Q: Which surface of the target, a Bacteroidota GTP pyrophosphokinase, does this 66-residue minibinder cover?

Target: MTEKEPVKMDYKRLFNEAREFAVKAHGDQKYGVSPYEIHLGNVISVLMRFNVELGNPYHLNLLIAAWLHDVLEDTAVTKAELEEKFGAVVTAIVYTLSDDQGASRAERKVNFYKKIAKNEDAIIVKLADRISNVEFSIIHGNERKFEIYKVEQLKLEEVLIPVLKSPLGLELLTYLRKLLK

Starting binder: PSPEAMALHLKMIQIFVKILVQGFDEDDARELRGVIEKLKKDEDEDVRALARIIEKLLNILEAFNQ

Folding the sequences together gives this model.
């Protein structure tokens, strides 16, 4: 850890480290018939299509969080491990996206929406995640999943519209609405 | 979009995502550019627009792989 290492390569290294960390953590997990890393790549693809750029420090955190967005939910990775490796900002986003609070399924869903409403970066990653899921269902002809997302859109918008202020978040929401028509 | 355009569209996204997940590969990039060039000539403007977006992103990823 010398000060001689080039600062200019940190964003590329962090992006690749997040990808590799997430792929390793998810292991042989599947997303439908595909390896789980394909789903992660689809979420990254959505963000990049909406002008999320590696060279912007804020955008880099969104991309890193998108790679990692399910590691706390789906794997043995702990919050402490995540914070040590990727820092507090990324960890706050990923933690906000994990769904584990409450005594019942209905209460956990309500508490999840309350959590994401407090972190606009988590909202952005969640919208990209939902877009990737909807696109996947359309491409693969999964009408059952598509209809579930269409119904769930009502609650998602009820929570997000009052708090969503960023142009990026609004563009993602607009595109998601178009997909679900 | 036609069934043929949908199949090419799916292939474009799959190869692009493969590059994102596994890292840049010259053979994958060449294959993706072939699909992009076909879709840039599609009758549907939404298909052409997406192909141009994916091309821009591939150029960025290629530059990162220098």
């Amino acid at each position: 850890m010398t000060e001689k290492e080039p600062v200019k390569m940190d964003y590329k290294r962090l992006f690749n480290e997040a990808r590799e960390f997430a792929v390793k953590a998810h292991g042989d997990q599947k997303y439908g018939v595909s390896p789980y890393e394909i789903h992660l790549g689809n979420v990254i693809s959505v963000l990049m299509r909406f002008n999320v750029e590696l060279g912007n420090p804020y955008h880099l955190n969104l991309l890193i969080a998108a790679w990692l967005h399910d590691v706390l939910e789906d794997t043995a990775v702990t919050k402490a491990e995540l914070e040590e490796k990727f820092g507090a900002v990324v960890t706050a986003i990923v933690y906000t996206l994990s769904d584990d609070q409450g005594a019942s399924r209905a209460e956990r869903k309500v508490n999840f929406y309350k959590k994401i409403a407090k972190n606009e970066d988590a909202i952005i990653v969640k919208l990209a995640d939902r877009i990737s899921n909807v696109e996947f269902s359309i491409i693969h002809g999964n009408e059952r999943k598509f209809e579930i997302y269409k119904v769930e859109q009502l609650k998602l918008e009820e929570v997000l519209i009052p708090v969503l202020k960023s142009p990026l978040g609004l563009e993602l929401l607009t595109y998601l609405r178009k997909l679900l028509k | 979009p036609s069934p043929e355009a949908m199949a090419l569209h799916l292939k474009m996204i799959q190869i692009f995502v493969k590059i994102l997940v596994q890292g840049f590969d010259e053979d994958d990039a060449r294959e993706l550019r072939g699909v992009i060039e076909k879709l840039k000539k599609d009758e549907d403007e939404d298909v052409r627009a997406l192909a141009r977006i994916i091309e821009k992103l591939l150029n960025i990823l290629e530059a990162f792989n220098q």

A: A mostly helical patch. Binder helix 1 lies along target residues E37 to M48, while helix 3 meets M48, R49, Y11 and K12. All structures and binding outcomes here are computed, not measured. Each step mutates the parent, the best design so far.

Q: Binder I13, in helix 1, grazes target N42. How does binding shift with I13R?

A: Predicted binding shifts downward. No reliable pose emerges, so contacts cannot explain why.

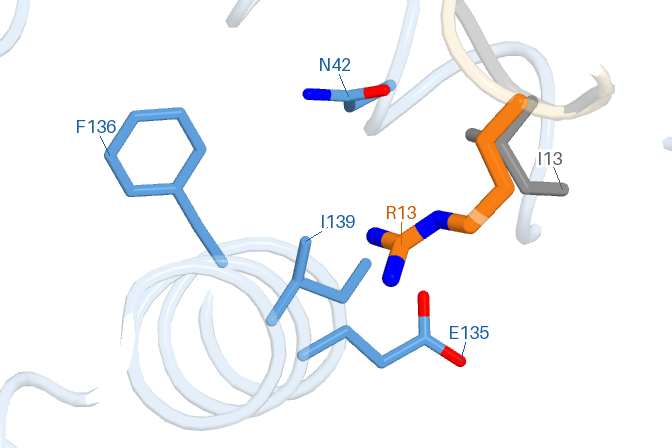
I13R overlaid on the parent's pose near target N42 and I139, with old side chains gray, new ones orange and target residues blue. Here and below, any dashes link polar atoms that lie close in one sampled model; the description keeps to bonds found in a majority of the models.

Q: In helix 3, L50 brushes target R49 and I60 has no steady partner. Would L50F/I60E lose grip?

A: No, its predicted grip tightens greatly, making it the parent. F50 rests against target R49, and E60 hydrogen-bonds to the target's L54 backbone. Binder F16, F64 and N65 also gain contacts with target M48, F15 and K12, respectively. Either mutation, or both, could be responsible.

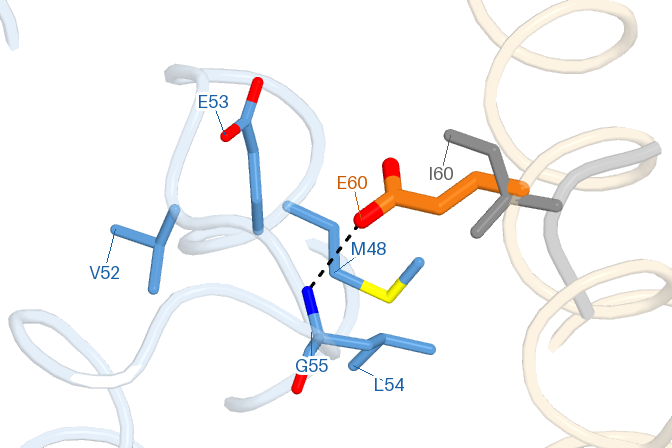
I60E beside target E53, L54 and G55.

Q: E60 holds that backbone, and F64, also in helix 3, contacts target Y11, K12, F15 and L54. With E60Y/F64W, would binding remain the same?

A: No, it is predicted to fall sharply. Y60 bonds to the target backbone at L54 and G55, but W64 misses target F15, and binder F16 loses M48. The larger rings may disturb the fit.

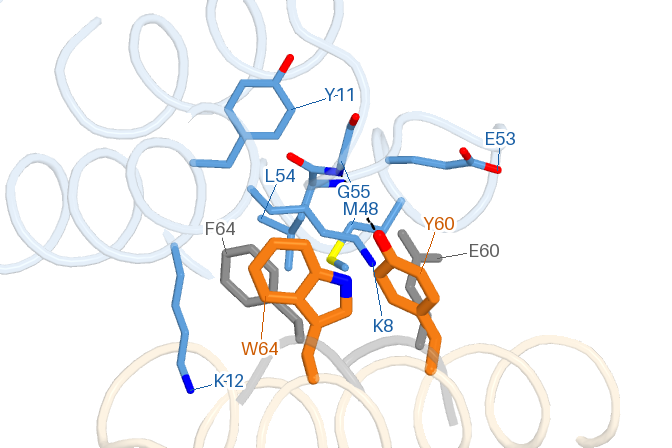
E60Y/F64W near target Y11, K12, L54 and G55.

Q: L57, in helix 3, lies against target M48 and R49. Should L57A be avoided?

A: Yes, predicted binding drops. Alanine only skims M48, and a new salt bridge from binder K56 to target E53 apparently cannot replace leucine's packing.

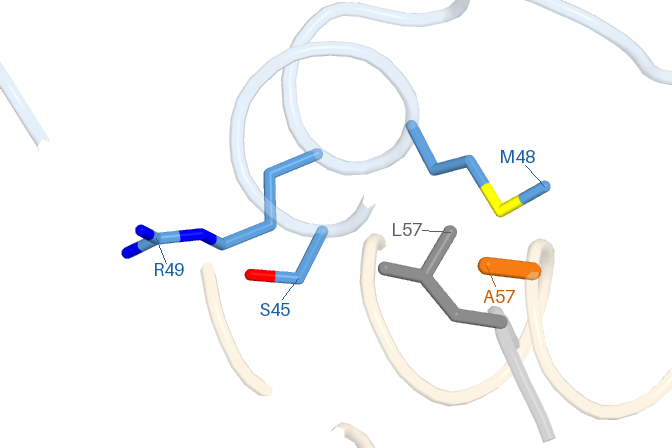
L57A facing target S45, M48 and R49.

Q: V17, in helix 1, nestles against target I38, G41 and N42, while E60 bonds to L54. What does V17L/E60L do to the interaction?

A: It greatly loosens the modelled interaction, leaving no dependable pose. Leucine may crowd position 17, and its side chain cannot hydrogen-bond at 60.

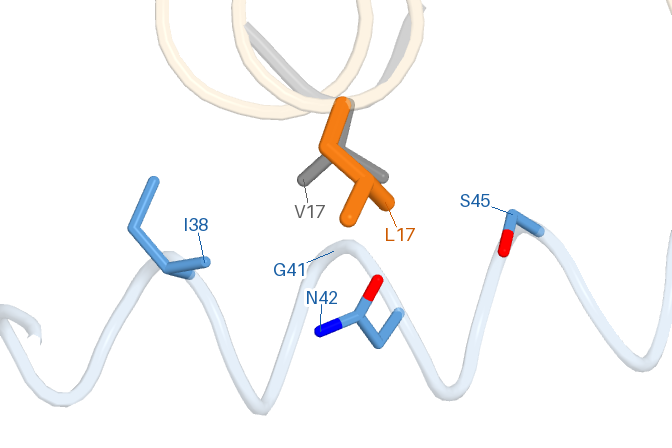
V17L overlaid on the parent's pose near target I38, G41 and N42.

Q: F16, in helix 1, covers target S45 and M48, and F64 sits by Y11 and F15. How would affinity compare with F16V/F64E?

A: Predicted affinity is far lower, and the pose changes. V16 hardly reaches target M48, while E64 hydrogen-bonds to Y11 and forms a salt bridge with K12. These polar links seem a poor exchange for two rings.

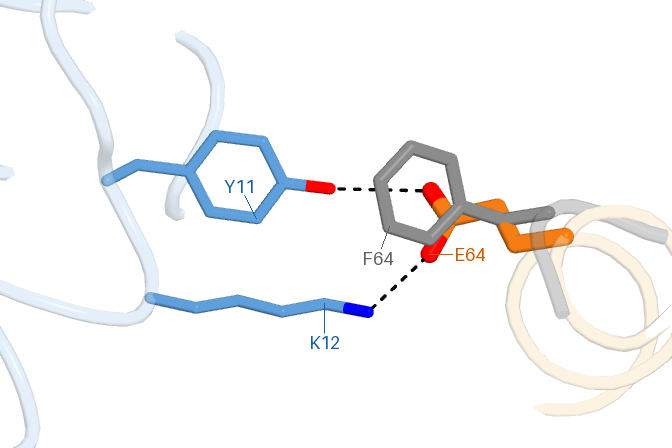
F64E near target Y11 and K12, with the parent overlaid on the new pose.

Q: L20, in helix 1, sits against target I44, S45 and M48. How does binding shift with L20Y/F64V, which also replaces the ring beside target F15?

A: Steeply downward in the prediction, with no settled pose. Tyrosine may be too bulky or polar there, though its effect cannot be separated from valine's.

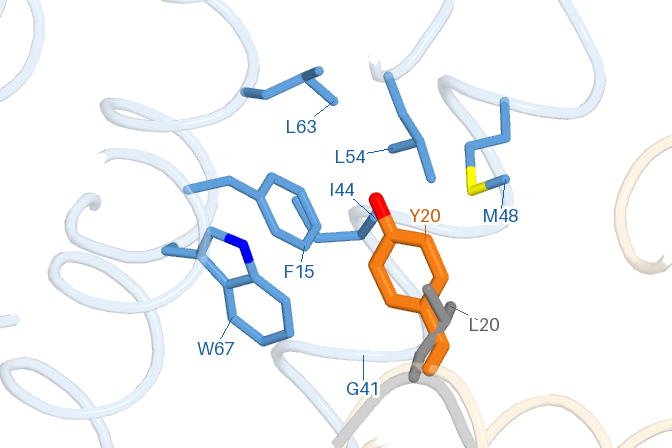
L20Y overlaid on the parent's pose near target I44, M48 and W67.

Q: Back to V17, beside target G41, and E60, bonded to L54. Would V17T/E60R lose grip?

A: Yes, its modelled grip loosens greatly, and its placement is uncertain. Threonine adds polarity at a packed site, and arginine reverses the charge at 60. Either could hurt.

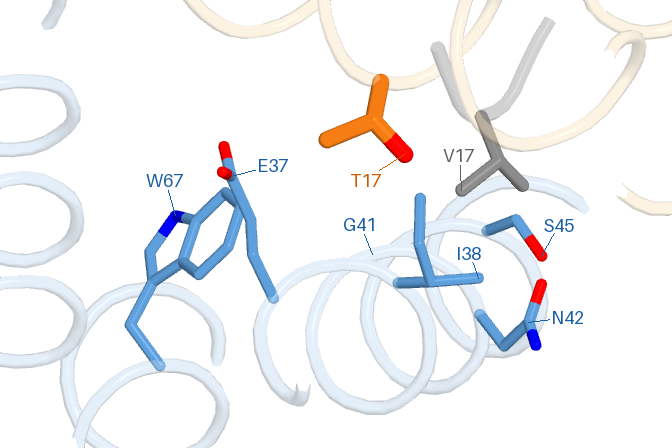
V17T near target I38, G41 and N42.

Q: E60 and its neighbor L61 both contact target L54. With E60D/L61V, would binding remain the same?

A: No, a large decrease is predicted. V61 still meets L54, but D60 loses the hydrogen bond, perhaps because aspartate keeps the charge without the reach.

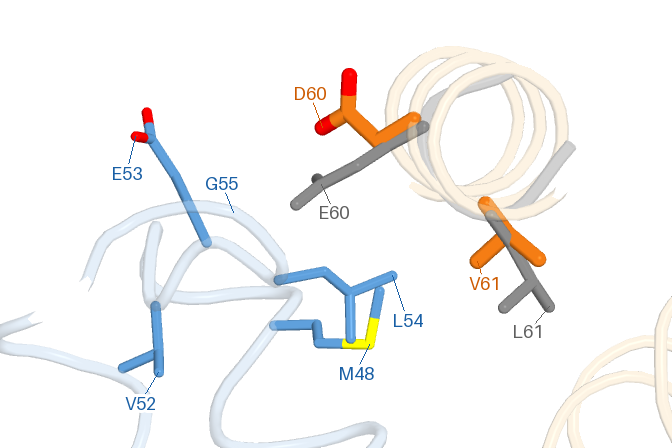
E60D/L61V beside target M48, E53 and L54.

Q: Binder F50 rests on target R49, and Q66, at the binder's tip, grazes K12. Should F50W/Q66Y be avoided?

A: Yes, computed binding drops. W50 adds contacts with the target's F50 and Y175, and Y66 meets target F15 and hydrogen-bonds to R19. However, binder E60 loses its backbone bond and F64 loses F15, which may outweigh those gains.

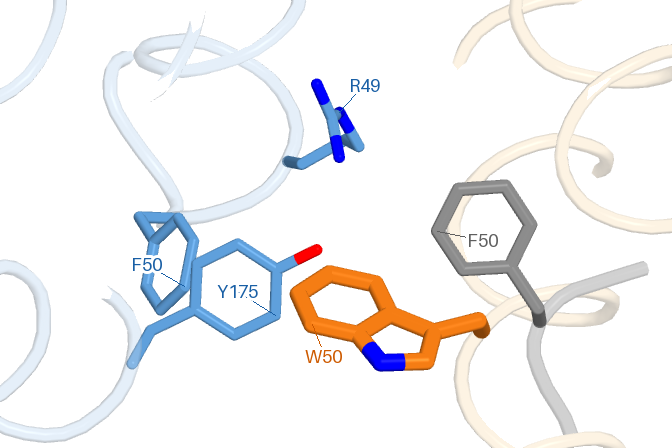
F50W beside target R49, F50 and Y175.

Q: L20 contacts target I44, S45 and M48. Its neighbor V21 touches target E37 and makes a backbone hydrogen bond to R19. What does L20N/V21K do?

A: It severely loosens the predicted interaction, with no trustworthy pose. Polar side chains probably suit this packed stretch poorly, and target R19 might repel lysine.

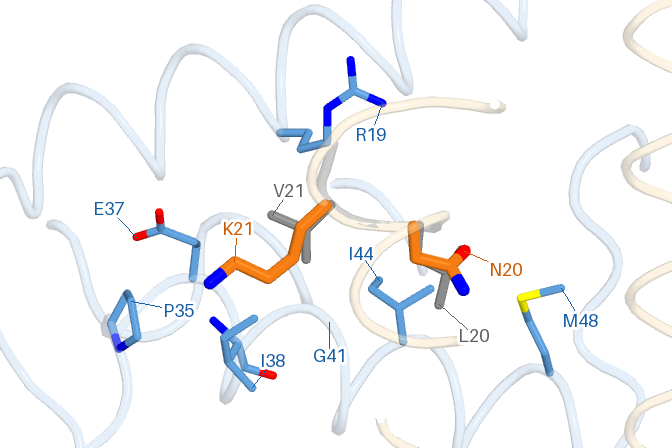
L20N/V21K overlaid on the parent's pose near target R19, E37, I44 and M48.

Q: Imagine only V21M, at that site by target R19 and E37. How would affinity compare?

A: Expected affinity is far below the parent's, and the pose is unresolved. Methionine is also hydrophobic, so valine's compact shape seems to matter.

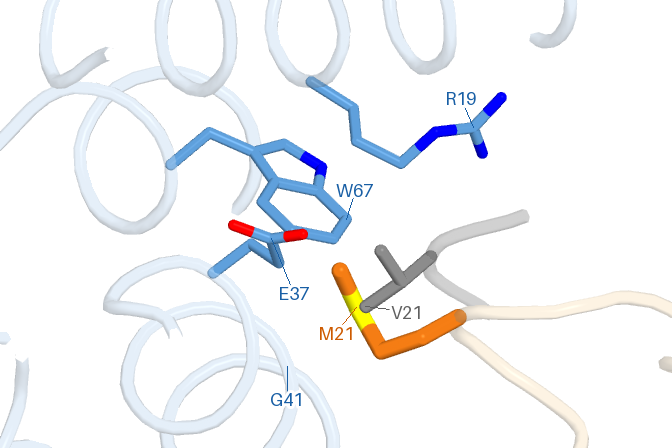
V21M near target R19, E37 and W67.

Q: L10, in helix 1, leans on target I139, and K56, in helix 3, brushes N51. How does binding shift with L10R/K56R?

A: Predicted binding shifts upward, and this becomes the parent. R10 keeps the I139 contact, while R56 lightly touches target M48, R49 and N51. These small changes do not clearly explain the gain or assign it to either mutation.

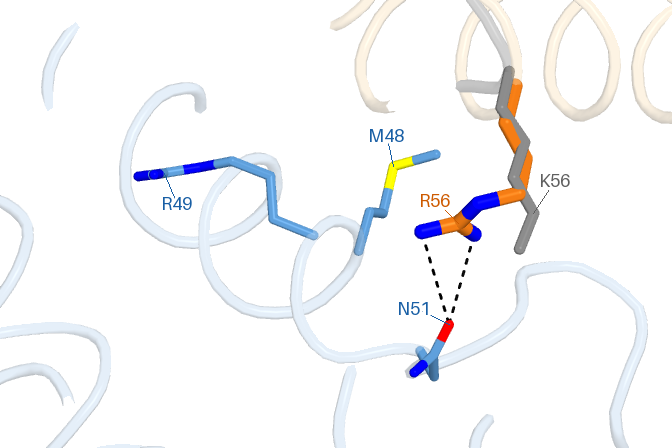
K56R near target M48, R49 and N51.

Q: L57 covers target M48 and R49, and F64 meets Y11, K12, F15 and L54. Would L57A/F64P lose grip?

A: Yes, its computed grip loosens. A57 scarcely reaches target M48, P64 has no stable contact, and binder N65 loses its bond to K12. Reduced packing is a likely cause, and proline may also distort the helix end.

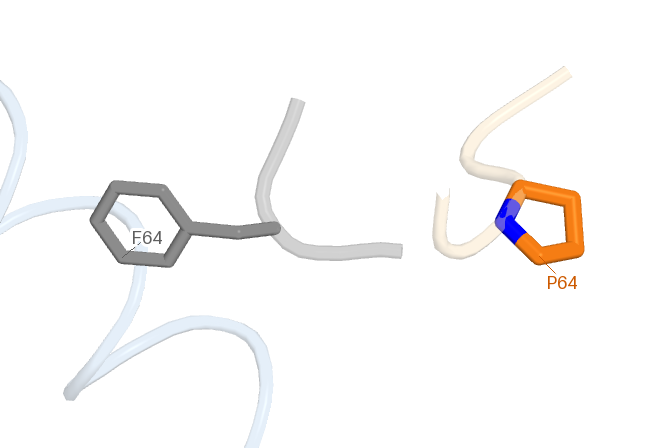
F64P with the parent overlaid on the new pose and no target residue close enough to draw.

Q: If L20M alone replaced the leucine against target I44, S45 and M48, would binding remain the same?

A: No, predicted binding falls steeply. The binder adopts another pose, with M20 against target E135 and I139. The original site seems to prefer leucine's branched shape.

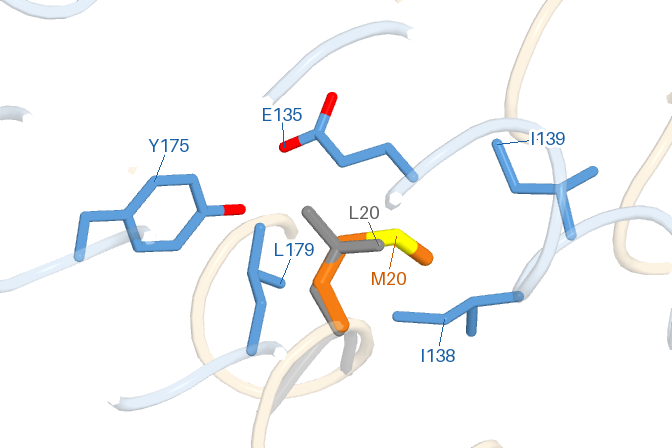
L20M near target E135 and I139, with the parent overlaid on the new pose.

Q: L20V/F50L changes that same leucine and the ring on target R49. Should it be avoided?

A: Yes, modelled binding drops heavily, without a clear pose. Valine may be too short to fill leucine's space, and losing the ring may contribute.

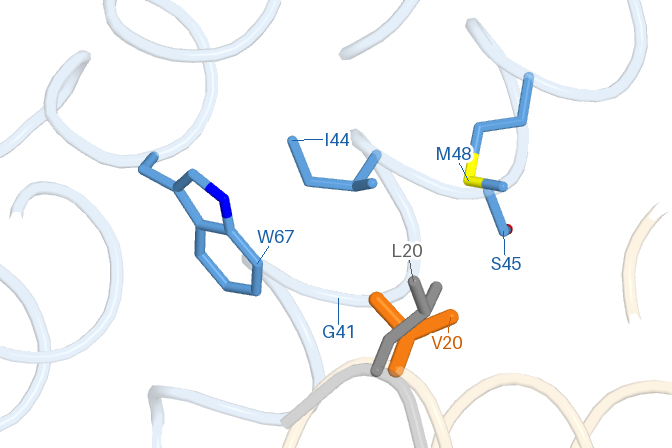
L20V facing target I44, S45 and M48.

Q: L61 rests against target L54. How would affinity compare with L61V alone?

A: Predicted affinity is higher, so the mutation is kept. V61 only grazes target M48 and L54, which does not explain the gain. The result suggests E60D drove the E60D/L61V loss, although the parent differs.

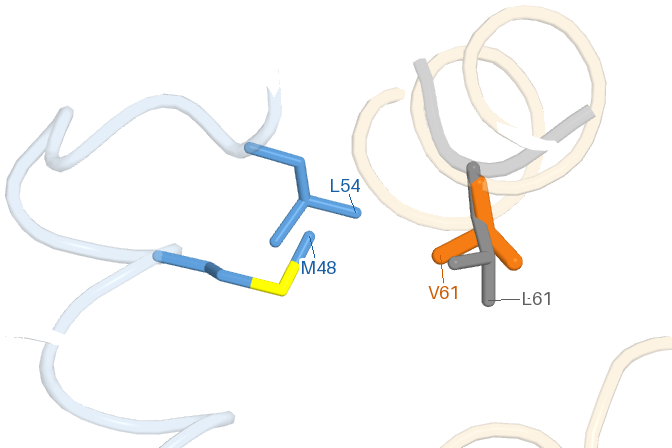
L61V beside target M48 and L54.

Q: Which design ranks best overall?

A: The one carrying L10R/L50F/K56R/I60E/L61V, predicted to bind far better than the start, with a confidently modelled interface.

Its sequence: PSPEAMALHRKMIQIFVKILVQGFDEDDARELRGVIEKLKKDEDEDVRAFARIIERLLNEVEAFNQ

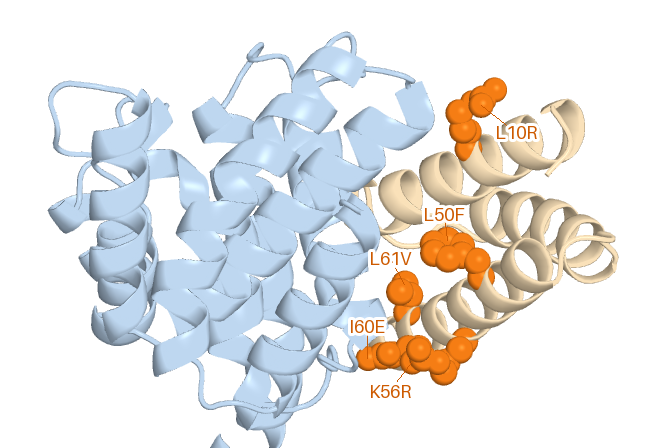
The final complex, with the target pale blue, the binder pale orange and side chains that differ from the start as orange spheres.

Q: What does this target want from a binder?

A: The predictions favor closely fitted hydrophobic side chains on binder helix 1: F16 on target S45 and M48, V17 by G41, L20 on I44 and M48, and V21 by E37. Even methionine fares badly at 20 or 21.

On helix 3, they favor L57 across target M48 and R49, with F50 and I53 also on R49, a glutamate at 60 reaching the L54 backbone, and F64 by K12 and F15. Valine is preferred to leucine at 61, and arginines at binder positions 10 and 56 help when introduced together. Support for 16, 17, 50, 60 and 64 likewise comes from paired mutations, and I53 is never varied.

The predictions discourage arginine at 13, alanine at 57, resizing the helix 1 contacts or making them polar, and adding larger rings at the cost of existing contacts.